# Fitting a nanobody to a surface of helices and loop

A binder at this site on the Streptococcus gordonii UPF0223 protein SGO_1052 faced a mixed chemical problem. Helices presented leucines beside charged glutamates, while an N-terminal loop offered tyrosines and polar backbone. Covering nonpolar groups is generally favorable, but burying polar ones without partners has a cost.

All structures and binding outcomes described here were computed predictions, not measurements.

Target sequence: MNKNYSYPLDLSWSTEELASVLSFLNDVEKAYESKVSAQQLLGSYAVFKEVVPSKAEEKRIGREFESVSGYSLYRAVQAAKNTEKGMISLGK

Starting nanobody: QLQLVESGGGLVQAGGSMRLSCAASGSLSGYLAGWHRQAPGKQRELVAAIFKHFTVYDDSVKGRFTISRDNTKNTVYLQMNSLKVEDTAVYYCARRSIRRRGAYEYWGQGTQVTVSS

Structure prediction before any mutation:
């Protein structure tokens, strides 16, 4: 499978903010492609929400990410909340 | 200590092309890598960054510059096309972790790019 996709990130973000958003997106990718700690994903989600507090903007990012990757931010966060402790793996 | 070494800079005519390379002494996999530039009298600015397949570009270089990387060679590239005099600067390669706030950014020594009219 070709995993080379380009997701245009927000140019107004500082390098610190960019890293925070990327940290969350990377954890979602791990949830689908291998596994990730539920606590780790929820932690990076919390920091992502500091950068992207608007629900509308979060949904926009989620739609764009899903369109290029096939991975749902919502499903990953819900899986992490339902697991609480331990690893999540959503992919096949 | 991680070492970053830039190469490929030099003198180029406006409208021309140039490719910068940044060889890392350690892994770039899982890190945010980027190119910054500093023109005389200006602050250093981010030009382009890459993490896995995610990329971001400054508006002034979109459509002209392309960042890429080769994880097997631990190398990041910046392909610069349609160069303009205002692209003249010292270009620096940098790497940082995405996991910690305020994580240390490792920097190369820089390579001069001079675009002549």

Numbering ran sequentially along each chain, not by an antibody scheme. Each variant was built from and compared with the best design so far, called the parent sequence.

## CDR2 and CDR3 against the helices

The first variant changed binder phenylalanine 54 to glycine in CDR2 and arginine 101 to asparagine in CDR3. The ring had contacted target Tyr7, Leu22, Leu25, Glu29 and Phe65, while the arginine had touched target Val47 and paired with Glu50. Predicted binding was essentially unchanged, and neither replacement was kept. Glycine only grazed the target and asparagine made no lasting contact. New interactions, including a salt bridge from binder Lys52 to target Glu33, may have compensated.

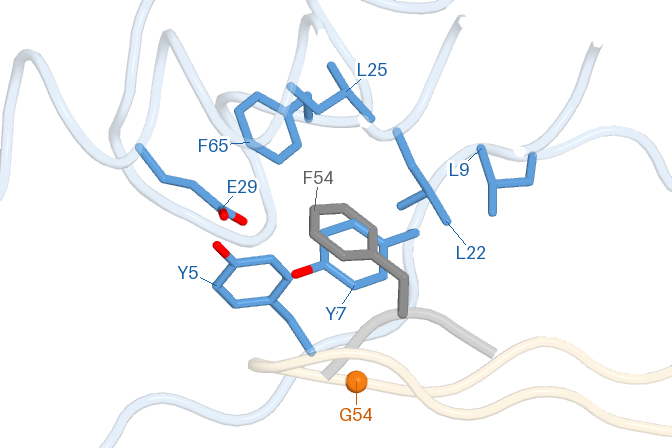
Phenylalanine 54 to glycine (old side chain gray, new orange), with target residues in blue, including Tyr7, Leu22, Leu25 and Phe65. In every panel, a dashed line is a polar contact in that particular model; a bond that most other predictions lack is treated as absent in the text.

Next came valine 56 to leucine in CDR2 and isoleucine 98 to valine in CDR3. The old valine had rested against target Leu9 and Leu11, the isoleucine against target Ala19, Leu22 and Ser23. This variant ranked better and became the parent sequence. Binder Leu56 also reached target Leu18, whereas Val98 gave up target Leu22. The longer leucine plausibly filled nonpolar space, although neither replacement was tested alone.

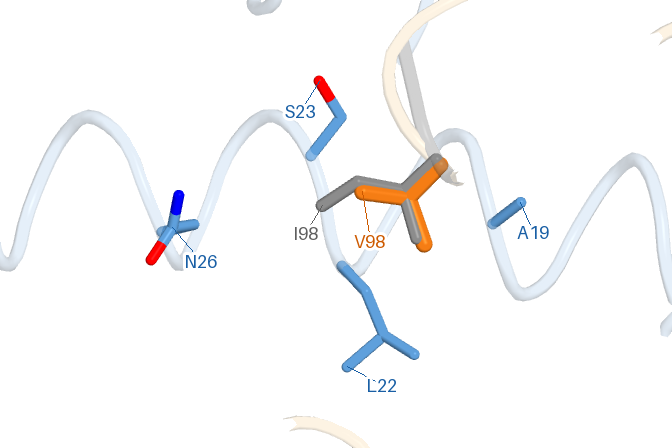
Isoleucine 98 to valine, beside target Ala19, Leu22 and Ser23.

Histidine 53 to arginine in CDR2 was combined with arginine 99 to aspartate in CDR3. The histidine had hydrogen-bonded to target Tyr5 and Glu29, and binder Arg99 had paired with target Asp27. Predicted binding was reduced. Binder Arg53 formed salt bridges with target Glu29 and Glu33, but Asp99 found no partner, and the nanobody shifted, taking its Leu32 off target Leu18 and Leu22. The new charge pairs apparently did not repay these losses.

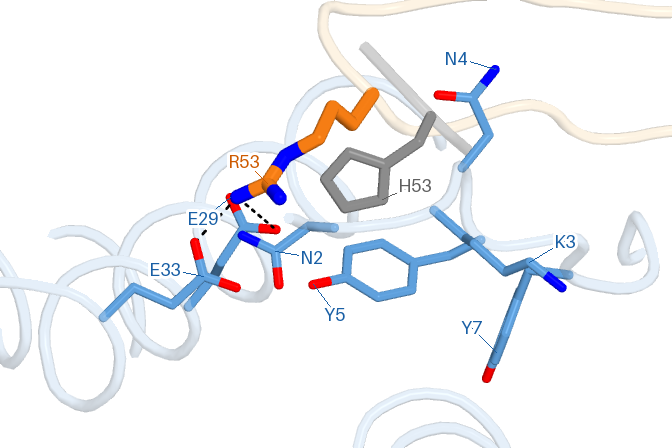
Histidine 53 to arginine, near target Tyr5, Glu29 and Glu33.

Another variant changed aspartate 58 to tryptophan in CDR2 and valine 98 to histidine. The aspartate had skimmed target Leu11, and the valine had sat against target Ala19 and Ser23. It ranked far worse. The nanobody could not be placed reliably, so crowding by either larger side chain remained conjecture.

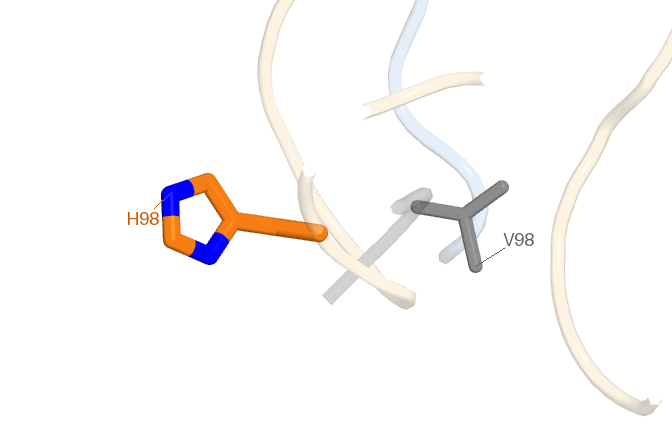
Valine 98 to histidine, with the old binder overlaid on the new pose.

## CDR2 along the N-terminal loop

Histidine 53 to glycine came with threonine 55 to leucine. The histidine had engaged target Tyr5 and Glu29, and the threonine had hydrogen-bonded to target Ser6. The modelled interaction stayed about level, so the parent sequence stood. Both new residues made backbone hydrogen bonds with target Tyr5, suggesting that this pairing did not require the histidine ring.

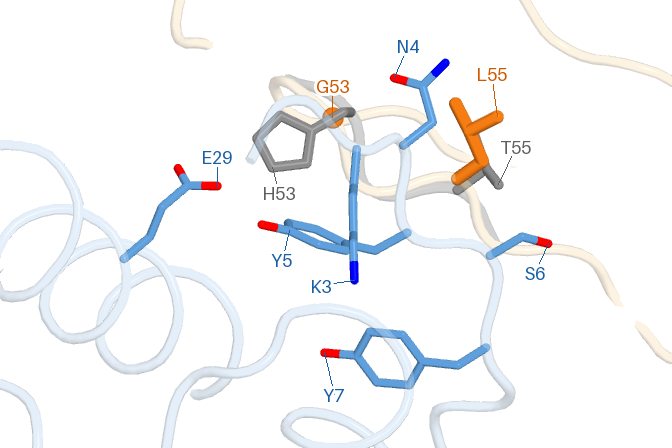
Histidine 53 to glycine and threonine 55 to leucine, near target Tyr5, Ser6 and Glu29.

Threonine 55 to leucine was then made alone, again removing the partner of target Ser6. It ranked about the same and was not retained. Leucine touched target Asn4 and paired its backbone with Tyr5 and Tyr7. Losses elsewhere, including the salt bridge from binder Lys52 to target Glu29, may have offset this.

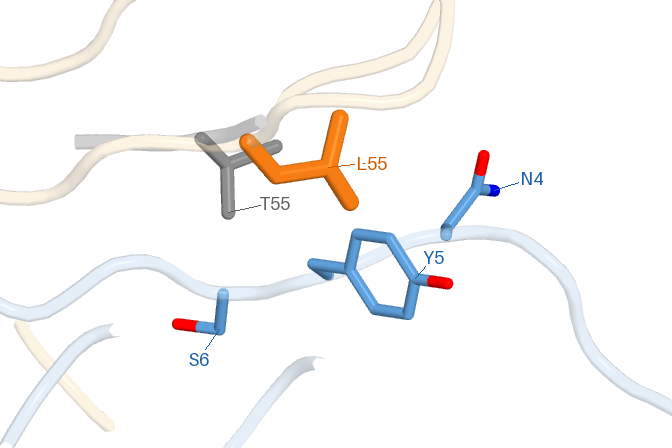
Threonine 55 to leucine, beside target Asn4, Tyr5 and Ser6.

Phenylalanine 54 to isoleucine accompanied threonine 55 to tyrosine. The phenylalanine had lain among target Tyr7, Leu22, Leu25 and Phe65, with the threonine bonded to target Ser6. The variant was predicted to bind worse. Isoleucine touched target Tyr7, Leu9 and Leu22 but missed Leu25 and Phe65, and tyrosine leaned on Ser6 without the hydrogen bond. Either change in fit could have been responsible.

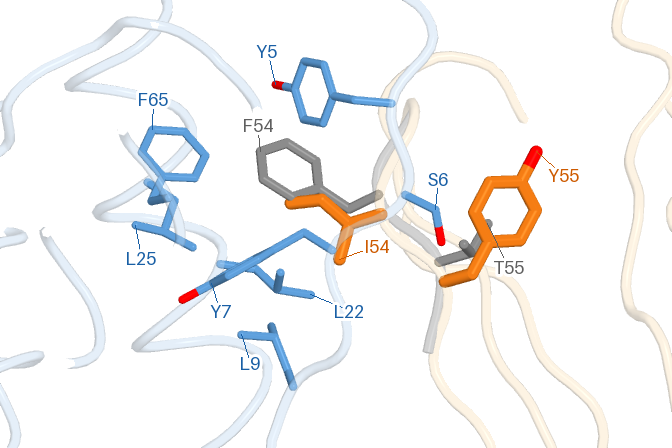
Phenylalanine 54 to isoleucine and threonine 55 to tyrosine, with target Ser6, Tyr7, Leu25 and Phe65.

## The charged rim

In CDR3, arginine 99 to leucine was paired with glutamate 105 to asparagine. The arginine had formed a salt bridge with target Asp27, near the like-charged Lys30, and the glutamate had brushed target Thr15. The modelled interaction got weaker. Leucine made only glancing contacts and asparagine none that persisted. Losing the salt bridge may have outweighed any relief from repulsion.

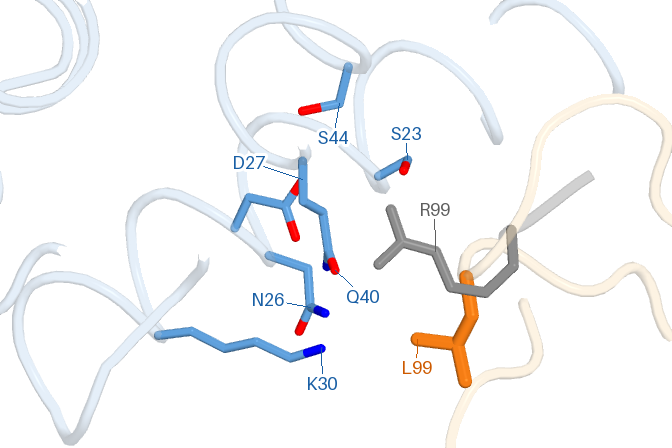
Arginine 99 to leucine, near target Ser23, Asp27 and Lys30.

In CDR2, lysine 52 to histidine came with aspartate 58 to leucine. The lysine had bonded to target Asn26 and Glu29, while the aspartate had just reached target Leu11. Predicted binding hardly moved, and the parent sequence stayed. Both new side chains touched the target only lightly, but added contacts from binder His53 to target Met1, Asn4 and Glu29 perhaps made up the difference.

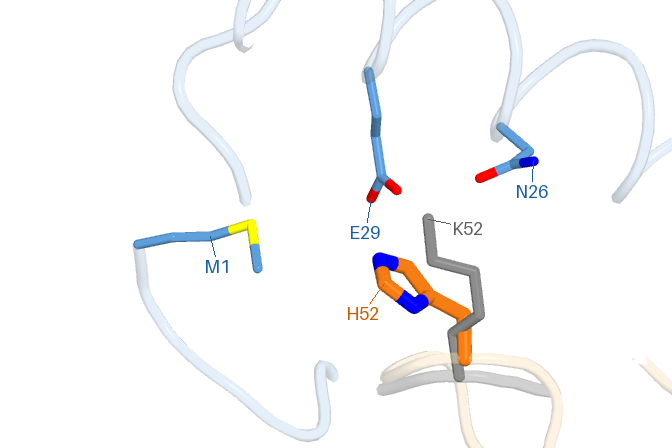
Lysine 52 to histidine, with target Met1, Asn26 and Glu29.

## The nonpolar patch and its surroundings

Phenylalanine 54 to methionine was combined with threonine 55 to leucine. The ring had contacted target Tyr7, Leu22, Leu25 and Phe65, and the threonine target Ser6. Predicted binding was greatly improved, and both replacements entered the parent sequence. Methionine touched target Tyr5, Leu25 and Phe65, while leucine lay against target Asn4 and Tyr5 and made backbone bonds with Tyr5 and Tyr7. Since the leucine alone had been neutral, methionine made the difference, at least in its company. A flexible chain possibly reached the patch while letting the neighboring backbones pair comfortably.

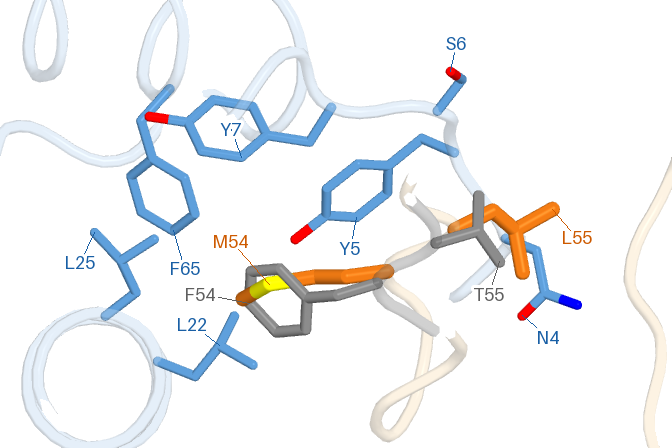
Phenylalanine 54 to methionine and threonine 55 to leucine, among target Tyr5, Tyr7, Leu25 and Phe65.

Methionine 54 to valine then altered the side chain touching target Tyr5, Leu25 and Phe65. This variant was far inferior by the score. Valine merely grazed target Tyr5 and Tyr7, and binder Leu55 lost its backbone bond to target Tyr5. Shorter reach probably mattered, but glycine had been tolerated in an earlier background. Branching next to the backbone, shared by valine and isoleucine, may therefore also have been unfavorable.

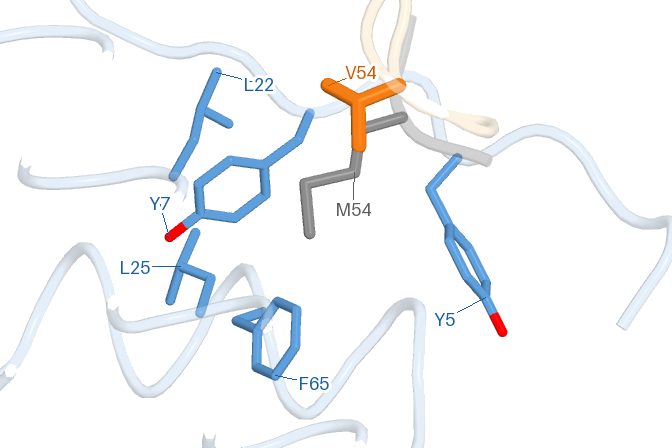
Methionine 54 to valine, with target Tyr5, Tyr7, Leu25 and Phe65.

Valine 98 to isoleucine came with tyrosine 104 to arginine in CDR3. The valine had by now contacted target Ala19, Leu22 and Ser23, and the tyrosine had lacked a regular partner. The ranking was little changed, and neither was adopted. Isoleucine still covered target Ala19 and Ser23 and arginine stayed unengaged, suggesting that position 98 accepted either aliphatic residue.

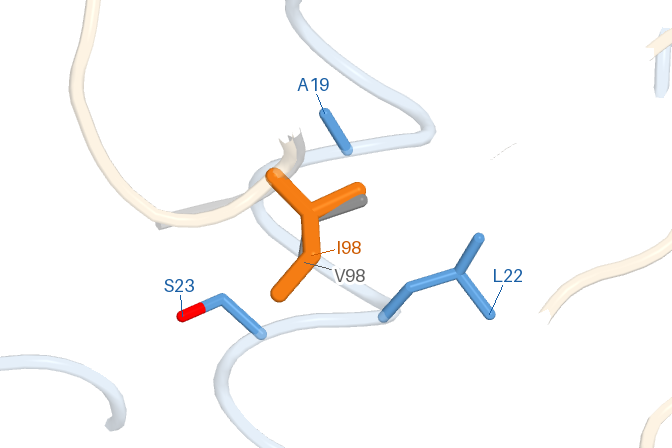
Valine 98 to isoleucine, beside target Ala19, Leu22 and Ser23.

Alanine 33 to valine changed a CDR1 residue that had made no consistent target contact. The variant was predicted to bind better and became the parent sequence. Valine made no such contact either, but neighboring binder Leu32 gained one with target Ala19. The effect was presumably indirect, perhaps through better support of CDR1.

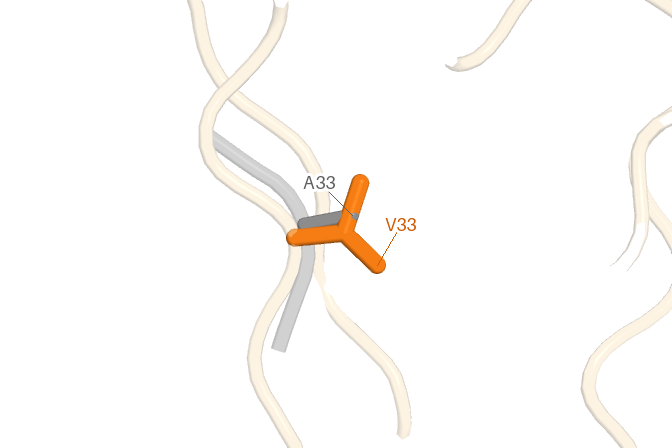
Alanine 33 to valine in the binder.

## Polar contacts of CDR2 and CDR3

Lysine 52 to serine was joined by histidine 53 to tyrosine. The lysine had bonded to target Asn26 and Glu29, and the histidine had lain against target Tyr5. Predicted binding was sharply reduced. Serine hydrogen-bonded to target Glu29 and tyrosine touched target Lys3 and Tyr5, but other binder contacts with target Leu11, Leu18 and Ala19 disappeared. Because the lysine had been dispensable before, this wider disturbance seemed a likelier cause than the lost salt bridge alone.

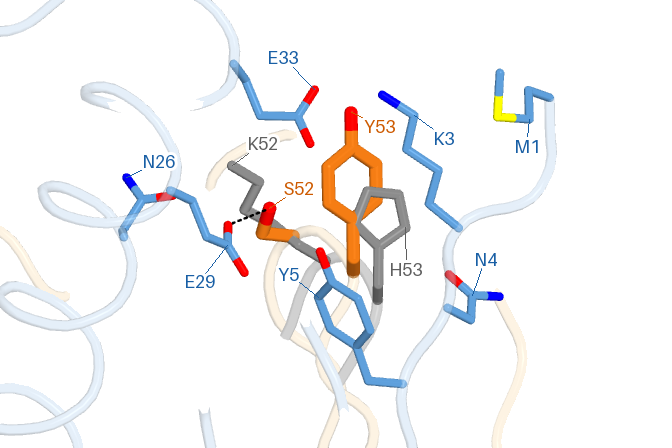
Lysine 52 to serine and histidine 53 to tyrosine, near target Lys3, Tyr5 and Glu29.

In CDR3, serine 97 to tryptophan accompanied glycine 102 to lysine. The serine had brushed target Ala19, and the glycine backbone had hydrogen-bonded to target Glu16. The variant ranked worse. Neither new residue held a target contact, and binder Arg96 lost its salt bridge to target Glu16. The added bulk may have reshaped the loop.

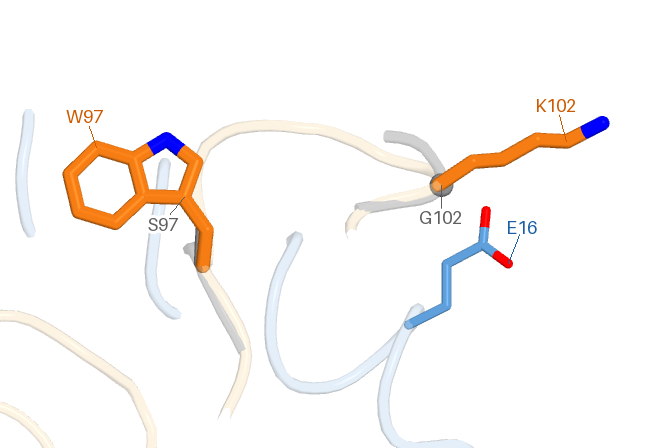
Serine 97 to tryptophan and glycine 102 to lysine, with target Glu16.

Leucine 55 to glycine was combined with glutamate 105 to aspartate. The leucine had engaged target Asn4, Tyr5 and Tyr7, and the glutamate had rested on target Thr15. The modelled interaction became much weaker. No dependable arrangement of the complex emerged, so contacts could not explain the result. Glycine might have loosened the paired backbone, but its effect was not isolated.

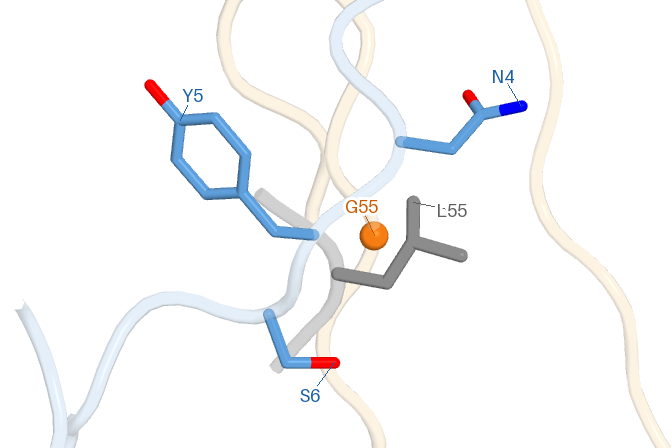
Leucine 55 to glycine, beside target Asn4, Tyr5 and Ser6.

## The interface as a whole

The best design ranked far better than the start and had a confidently predicted interface. It carried alanine 33 to valine, phenylalanine 54 to methionine, threonine 55 to leucine, valine 56 to leucine and isoleucine 98 to valine.

Final sequence: QLQLVESGGGLVQAGGSMRLSCAASGSLSGYLVGWHRQAPGKQRELVAAIFKHMLLYDDSVKGRFTISRDNTKNTVYLQMNSLKVEDTAVYYCARRSVRRRGAYEYWGQGTQVTVSS

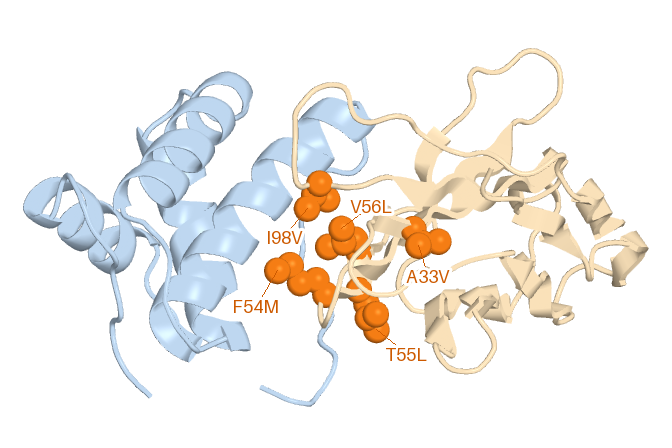
The final complex, with the target pale blue, the binder pale orange and the replaced side chains as orange spheres.

The predictions favored a CDR2 whose backbone paired with target Tyr5 and Tyr7. On the binder, they favored flexible methionine at 54 reaching target Leu25, leucine beside it at 55, and leucine at 56 covering target Leu9, Leu11 and Leu18. Binder Leu32, Phe51 and a modest aliphatic residue at 98 covered the helix around target Leu22, with valine at 33 apparently helping indirectly. At the rim, the favored design paired binder Arg96 and Gly102 with target Glu16, whereas the salt bridges of binder Lys52 and Arg101 appeared more replaceable.

The clearest thing to avoid was valine at binder position 54. With less certainty, because the replacements came in pairs, the predictions also disfavored isoleucine at 54, glycine or tyrosine at 55, arginine or tyrosine at 53, loss of Arg99, and bulky residues at 97, 98 or 102.